The target was a DUF2949 domain-containing protein from Cyanobacteriota.

Target sequence: MTADEDLRDAQQIALERYLLETMTVSAEQLAVARKVQTRQQGPLLAILLQLSFIDIDTFARLLDWSGSPQRS

Starting minibinder sequence: QEEEEEEEEEEDRRFRKLIRKIMKVMRWVRKYLRRKEKSRGGPERKRRRREKIIDILRFFIRLLREYRRDDEDEEVEEFLEELEELLRYLAR

Modelled complex:
């Protein structure tokens, strides 16, 4: 596994945790999105929007999400 | 044959729903670009957001081309051209 693939996987794992912790999506919705992501090979946020699991305002907020806990 | 027709109708509905979602994204991106020119923000933060938007638009273009059922649909071709122009602007 390359370093870039490891970093991408870690960033997505953190995003997935954030989505579940904030109740932005359900675990079932996330599982569906991951299946679609495997088939379509796209960014998770785009797939969540495609499936209507998030709206455009949530999508916009998540684009700026850093992957770190809120510290400021 | 009835089952095949139902699957085609459902696939067409999903494709049209996808188009509407992408239209909302494009409208948001255009609004974002107008606001970003006037708003403050560090160059690095703006670059990261732009790169994420570029990745998303590239994905949507690929998805539309893979799911396109009517290669000669004039409305879809015009939509793809608009999407590609927006991508080109962002990637300049």
């Amino acid at each position: 596994m390359t370093a870039d693939e490891d970093l991408r996987d870690a960033q997505q794992i953190a995003l997935e945790r954030y989505l579940l912790e904030t109740m932005t999506v359900s675990a079932e919705q996330l599982a569906v999105a991951r299946k679609v992501q495997t088939r379509q090979q796209g960014p998770l946020l785009a797939i969540l929007l495609q499936l209507s699991f998030i709206d455009i305002d949530t999508f916009a907020r998540l684009l700026d999400w850093s992957g770190s806990p809120q510290r400021s | 044959q009835e089952e095949e027709e139902e699957e085609e109708e459902e696939e067409d509905r999903r494709f049209r729903k996808l188009i509407r979602k992408i239209m909302k994204v494009m409208r948001w991106v255009r609004k974002y670009l107008r606001r970003k020119e006037k708003s403050r923000g560090g160059p690095e933060r703006k670059r990261r957001r732009r790169e994420k938007i570029i990745d998303i638009l590239r994905f949507f273009i690929r998805l539309l081309r893979e799911y396109r059922r009517d290669d000669e649909d004039e409305e879809v071709e015009e939509f793809l051209e608009e999407l590609e122009e927006l991508l080109r602007y962002l990637a300049r």

All structures and effects on binding came from a predictive model, and none was measured.

## Design 1: positions 1 and 59

Changing the binder's Gln1→Ser and Phe59→Tyr was predicted to improve binding. Position 1 made no lasting target contact in either form. Phe59, in the second helix, had lain against the target's Gln40, Gln41, Gly42, Pro43, Ala46 and Ile47. Tyrosine kept most of this packing and added hydrogen bonds to target Gln40 and Gln50. A hydroxyl-bearing ring suits a nonpolar patch bordered by amides, which probably explained the gain. This design became the parent sequence.

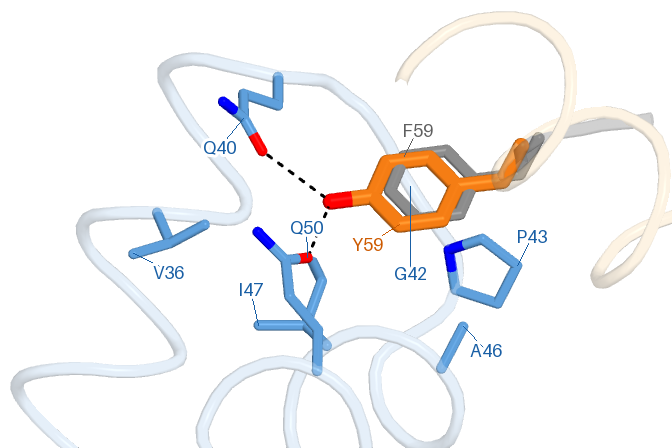
Phe59→Tyr beside target Gln40, Pro43 and Gln50, with the old side chain gray, the new one orange and target residues blue. Only one of the repeated predictions is pictured each time, with dashes for its possible hydrogen bonds; the discussion ignores those that don't recur across predictions.

## Design 2: positions 49, 56 and 59

With Arg49→Tyr, Ile56→Phe and Tyr59→Ile, predicted affinity decreased sharply, and the model could not place the binder reliably. In the parent's second helix, Arg49 had formed a salt bridge with target Asp64, while Ile56 had rested on target Pro43, Ala46 and Phe59. Losing that charge, enlarging residue 56 or removing the ring at 59 could each have contributed. The parent sequence was kept.

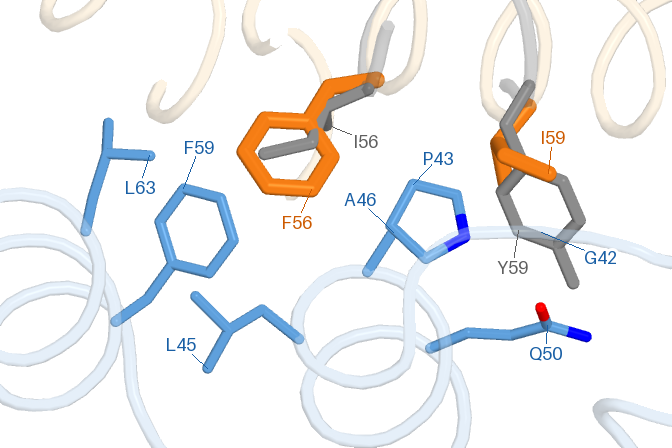
Tyr59→Ile and Ile56→Phe near target Pro43, Ala46 and Phe59.

## Design 3: positions 24, 56 and 60

The calculation strongly disfavored Lys24→Arg, Ile56→Val and Phe60→Arg, and gave no dependable binding mode. Lys24, in the first helix, had only grazed target Ile56. The other changes seemed more consequential: valine shortened a packed side chain, and arginine introduced a charge where the binder's Phe60 had covered the methyl group of target Ala46.

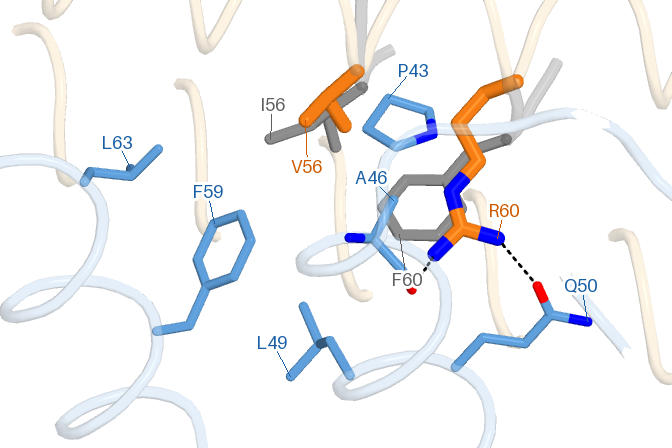
Ile56→Val and Phe60→Arg near target Pro43, Ala46 and Phe59.

## Design 4: positions 49, 59 and 60

A binder carrying Arg49→Lys, Tyr59→Arg and Phe60→Asn was far less likely to bind, by the model, and its position was uncertain. Lysine conserved the positive charge, but two neighboring aromatic rings gave way to polar groups. This plausibly left the nonpolar surface around target Ala46 without a suitable partner.

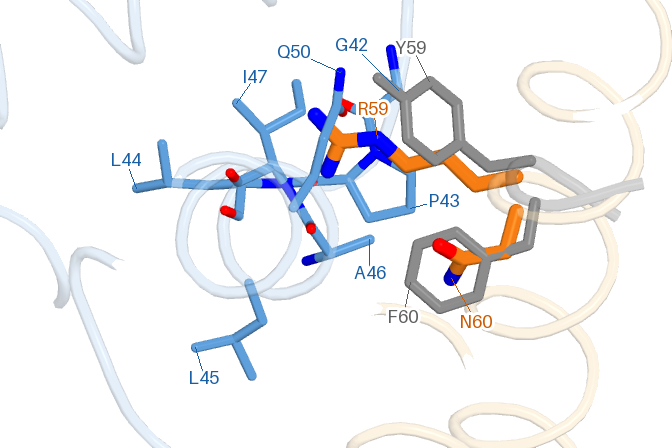
Tyr59→Arg and Phe60→Asn, overlaid on the parent's pose, near target Pro43, Ala46 and Ile47.

## Design 5: positions 28 and 29

Trp28→Ala and Val29→Ile, both in the first helix, were predicted to impair binding. The tryptophan had covered target Ala60 and Leu63, whereas alanine touched target Ile56 instead. Ile29 only brushed target Phe59, which valine had not steadily reached. Although the binder's Tyr32 gained a hydrogen bond to target Asp64, this apparently did not make up for the lost packing. The changes were dropped.

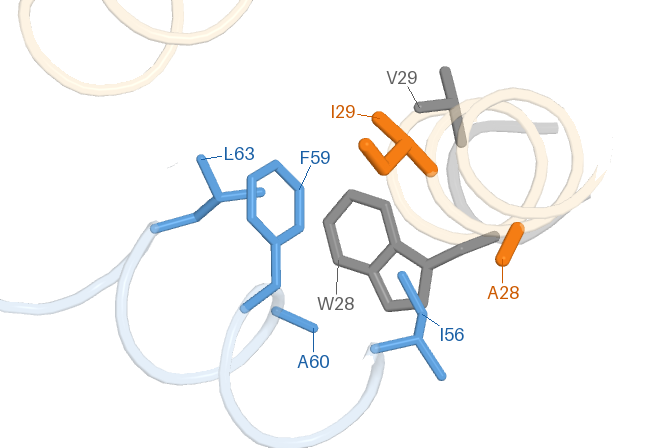
Trp28→Ala and Val29→Ile facing target Ile56, Phe59, Ala60 and Leu63.

## Design 6: positions 60, 62 and 63

Predicted affinity fell steeply with Phe60→Trp, Arg62→Tyr and Leu63→Asp in the second helix. Tryptophan kept the contact with target Ala46, added target Leu49 and hydrogen-bonded to target Gln50. However, Tyr62 lost the hydrogen bonds that arginine had made to the backbone of target Gln40 and Gln41, and Asp63 scarcely met target Gln50, where leucine had packed. These losses may have outweighed the larger ring's added contacts.

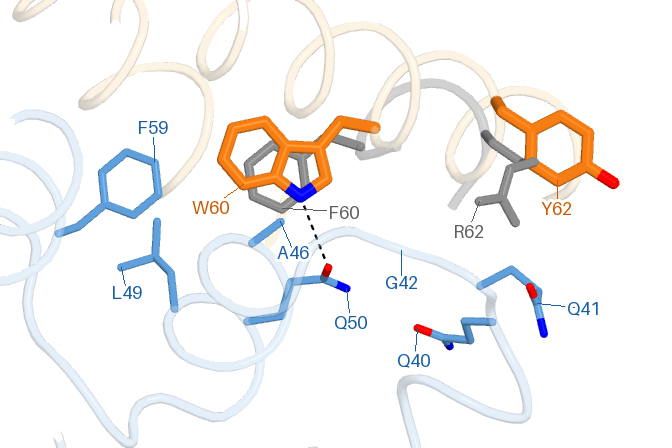
Phe60→Trp and Arg62→Tyr near target Gln40, Gln41, Ala46 and Gln50.

## Design 7: positions 18, 24 and 62

Leu18→His, Lys24→Ile and Arg62→Leu were predicted to diminish binding greatly. His18, in the first helix, packed against target Gln50 as leucine had and added a hydrogen bond to its backbone. Neither Ile24 nor Leu62 held a target contact, and the binder shifted. A leucine side chain cannot donate hydrogen bonds as arginine does, so losing the link to the backbone of target Gln40 and Gln41 was a likely contributor.

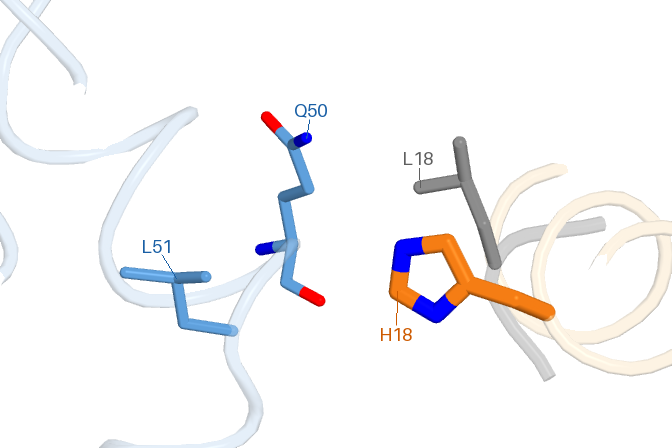
Leu18→His beside target Gln50 and Leu51.

## Design 8: positions 56 and 59

The pair Ile56→Trp and Tyr59→Ser was heavily disfavored by the calculation, which found no convincing complex. Serine retained a hydroxyl but lacked the ring that had spanned target Gly42, Pro43, Ala46 and Ile47. Tryptophan, meanwhile, may have been too bulky for the space isoleucine had filled.

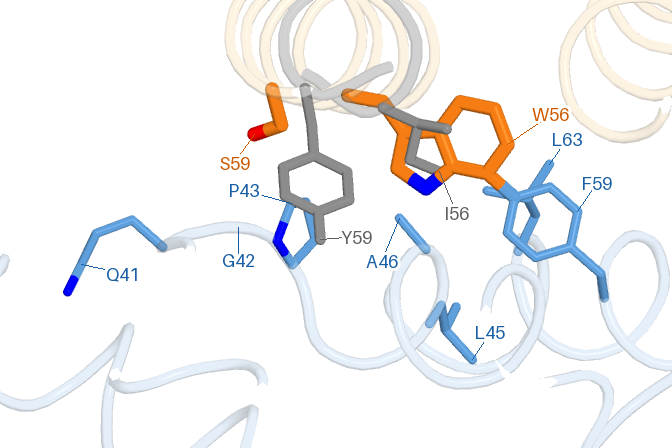
Tyr59→Ser and Ile56→Trp near target Pro43, Ala46 and Phe59.

## Design 9: positions 18, 49 and 53

By the model, Leu18→Gln, Arg49→Lys and Ile53→Gln made the binder much less likely to bind. Gln18 lost leucine's contact with target Gln50. Lys49 preserved the salt bridge to target Asp64 but not arginine's packing against it. Residue 53, in the second helix, only skimmed target Leu63 in either form, while the binder's Trp28 and Lys52 stopped packing on that leucine. These modest differences did not fully explain so large a decline.

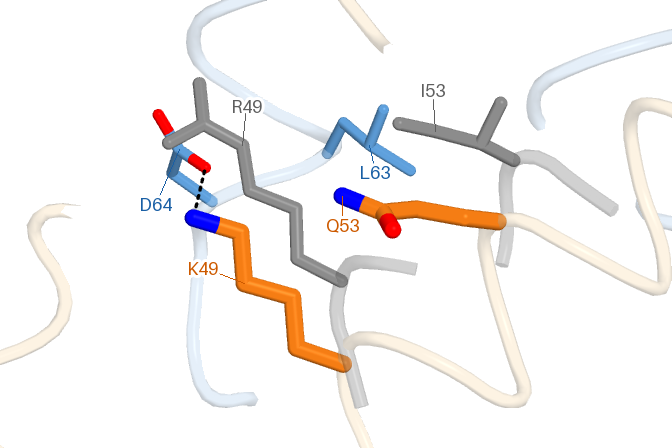
Arg49→Lys and Ile53→Gln beside target Leu63 and Asp64.

## Design 10: positions 18, 49 and 67

Predicted affinity decreased with Leu18→Glu, Arg49→Tyr and Tyr67→Asp. Glu18 kept only a faint contact with target Gln50, and Asp67 lost tyrosine's marginal one with target Gln40. Tyr49 settled against target Leu63 but, being neutral, could not replace the salt bridge to target Asp64. Leaving that carboxylate without its partner was one plausible cost.

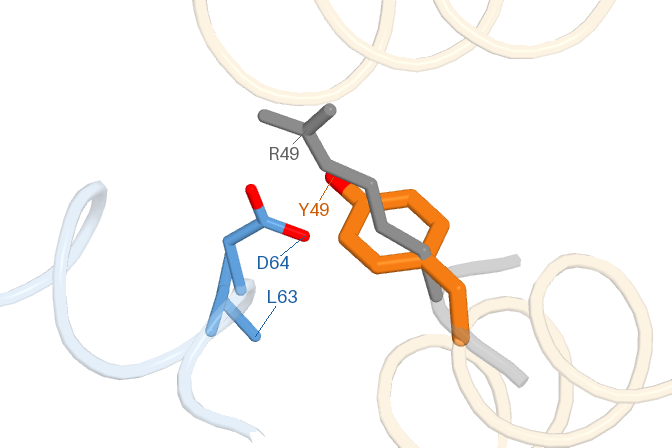
Arg49→Tyr beside target Leu63 and Asp64.

## Design 11: positions 21 and 59

Lys21→Trp with Tyr59→Asn was predicted to impair binding severely, and no reliable arrangement emerged. Lys21, in the first helix, had hydrogen-bonded to target Ser52 and the backbone of target Gln50, a role for which a rigid indole is poorly shaped. Asparagine could form hydrogen bonds but offered little of tyrosine's packing surface. Design 1 remained the parent sequence.

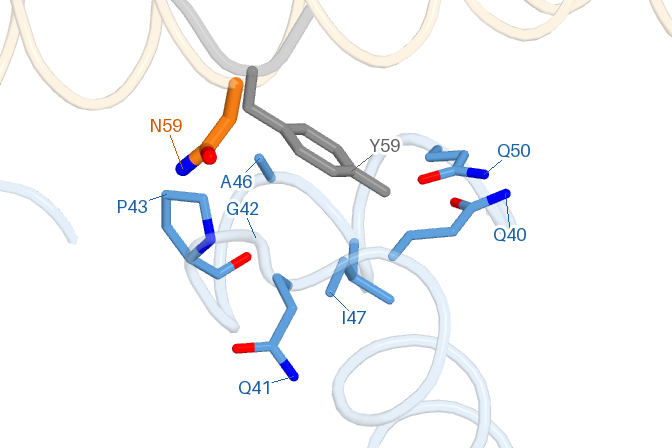
Tyr59→Asn, overlaid on the parent's pose, near target Gln40, Pro43 and Gln50.

## Design 12: positions 28, 32 and 41

Together, Trp28→Ala, Tyr32→Arg and Gly41→Leu were predicted to boost binding. Ala28 gave up tryptophan's packing and only grazed target Ala60. Where Tyr32 had made no steady contact, arginine reached from the first helix to pack against target Ala60, hydrogen-bond to its backbone and form a second salt bridge to target Asp64. Leu41, in the binder's loop, also packed against that aspartate, which glycine had not contacted.

Since Trp28→Ala had also appeared in the disfavored design 5, its new companions probably supplied the benefit, although the smaller residue may have made room for arginine. The gain came even though the binder's Glu37 approached the like-charged target Asp64 and its Leu18 lost its packing on target Gln50. This design became the parent sequence.

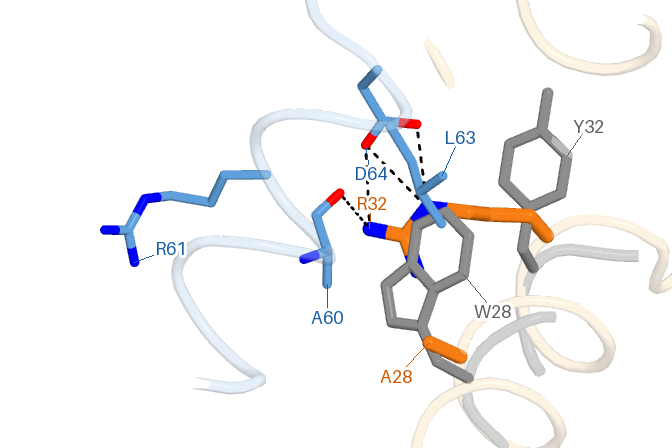
Tyr32→Arg and Trp28→Ala, with the old binder overlaid on the new pose, near target Ala60, Leu63 and Asp64.

## Design 13: positions 21, 29 and 62

The calculation disfavored Lys21→Met, Val29→Glu and Arg62→Asn relative to the new parent sequence. Methionine packed against target Ile56 but forfeited lysine's hydrogen bonds to target Ser52 and the backbone of target Leu49 and Gln50. Asn62, perhaps too short, no longer reached target Gln40 or Gln41, and residue 29 stayed out of steady contact. The binder's Arg32 also let go of target Ala60. Added nonpolar contact seemed a poor exchange for these hydrogen bonds.

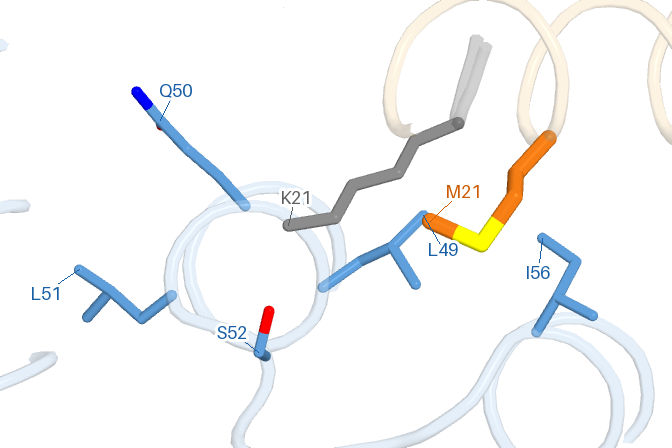
Lys21→Met near target Leu49, Gln50, Ser52 and Ile56.

## Design 14: positions 17 and 56

Lys17→Arg and Ile56→Met brought a large decrease in predicted affinity. Lys17, in the first helix, had only brushed target Ser52, and arginine made no lasting contact. Met56 still met target Ala46 and Phe59 but lost target Pro43, while the binder's Leu41 came away from target Asp64. Together with the valine, phenylalanine and tryptophan variants, this suggested that position 56 depended on isoleucine's size and branched shape, beyond hydrophobicity alone.

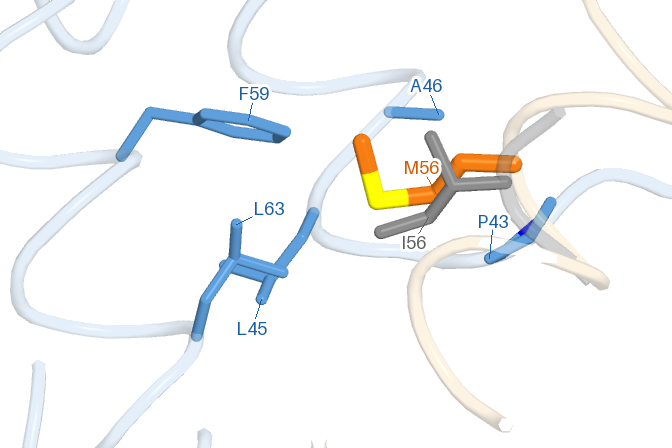
Ile56→Met near target Pro43, Ala46 and Phe59.

## Design 15: positions 25 and 60

With Val25→Leu and Phe60→Ala, the binder was far less likely to bind, according to the model. Leu25, in the first helix, kept valine's contact with target Phe59 and added target Leu49. Ala60 no longer reached target Ala46, and the binder's Tyr59 lost its packing against target Gln50. Removing the phenyl ring probably left a gap that the larger residue 25 could not fill.

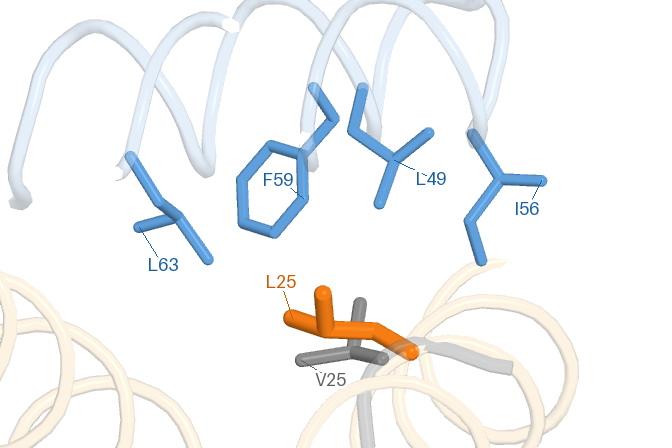
Val25→Leu near target Leu49, Ile56, Phe59 and Leu63.

## Design 16: positions 25, 41 and 59

Val25→Ile, Leu41→Glu and Tyr59→Arg were predicted to diminish binding drastically, leaving the complex poorly defined. The change at 25 was conservative, but glutamate put a negative charge where leucine had touched target Asp64. Arginine again replaced the ring that had covered target Pro43 and its neighbors. Both repulsion and lost packing were plausible causes.

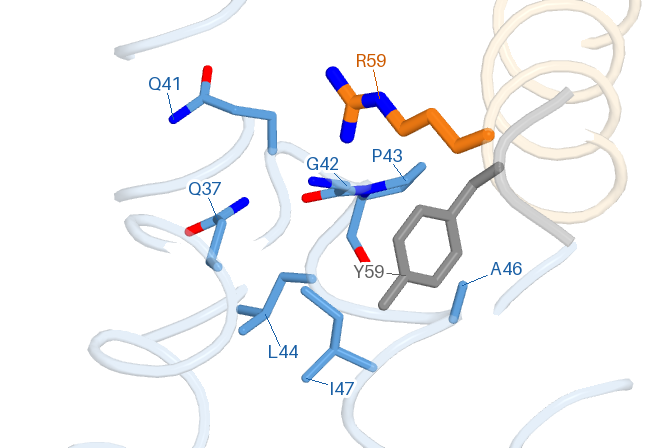
Tyr59→Arg, overlaid on the parent's pose, near target Pro43, Ala46 and Ile47.

## Design 17: positions 32, 49 and 59

The model strongly disfavored Arg32→His, Arg49→Tyr and Tyr59→Glu, and could not settle on a binding mode. Both arginines that had paired with target Asp64 were replaced by largely neutral rings, while a carboxylate took tyrosine's place over a mostly nonpolar patch. Two separate parts of the interface had thus probably lost their chemical match.

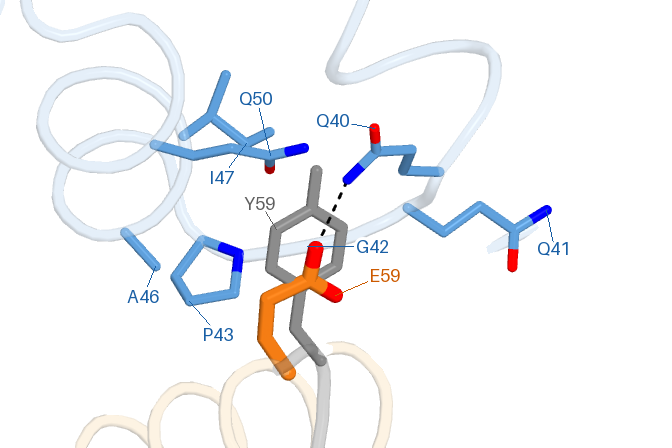
Tyr59→Glu near target Gln40, Pro43, Ile47 and Gln50.

## Design 18: positions 17, 60 and 63

Predicted affinity dropped markedly with Lys17→His, Phe60→Ile and Leu63→Arg. His17 lost a slight contact with target Ser52, and Arg63, like leucine, only grazed target Gln40. Ile60, though hydrophobic, failed to maintain phenylalanine's contact with target Ala46, suggesting that ring shape or reach mattered. The binder's Lys21 and Arg32 also lost hydrogen bonds to the target backbone. The parent sequence was retained.

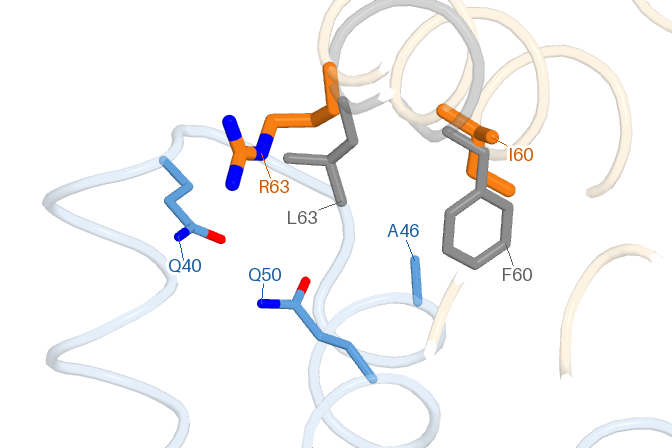
Leu63→Arg and Phe60→Ile near target Gln40, Ala46 and Gln50.

## What the predictions favored

Design 12 was the best overall and was predicted to bind far better than the starting binder, with a confidently modelled interface. It carried Gln1→Ser, Trp28→Ala, Tyr32→Arg, Gly41→Leu and Phe59→Tyr.

Final sequence: SEEEEEEEEEEDRRFRKLIRKIMKVMRAVRKRLRRKEKSRLGPERKRRRREKIIDILRYFIRLLREYRRDDEDEEVEEFLEELEELLRYLAR

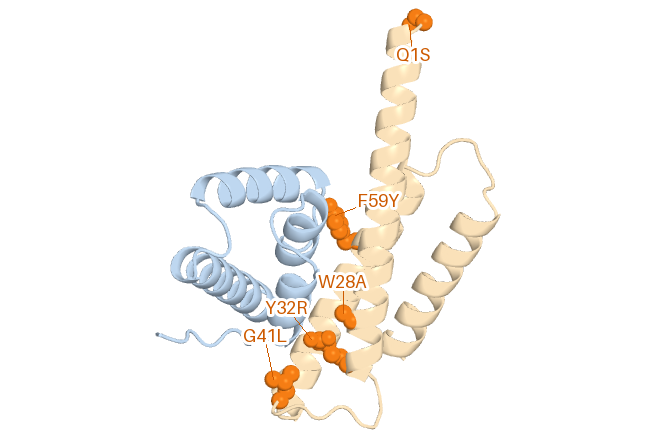
The whole final complex, with the target pale blue, the binder pale orange and side chains that differ from the start as orange spheres.

Because changes were made in groups, each position's role remained an inference. The predictions favored a closely fitted nonpolar center on the binder: branched Ile56 against target Pro43, Ala46 and Phe59, aromatic Phe60 over target Ala46, and Val25 against target Phe59. Beside these, the binder's Tyr59 supplied both a packing ring and hydrogen bonds to target Gln40 and Gln50.

Around this center, the predictions favored long, positively charged side chains. The binder's Arg32 and Arg49 paired with target Asp64, with Leu41 packed alongside. Its Lys21, Lys52 and Arg62 hydrogen-bonded to the target backbone at Leu49 and Gln50, at Leu62, Leu63 and Trp65, and at Gln40 and Gln41, respectively.

The changes to avoid, by the model, were removing the ring at binder position 59, reshaping residues 56 or 60, giving up the hydrogen-bond donors at 21 and 62, and removing positive charge or adding negative charge near target Asp64.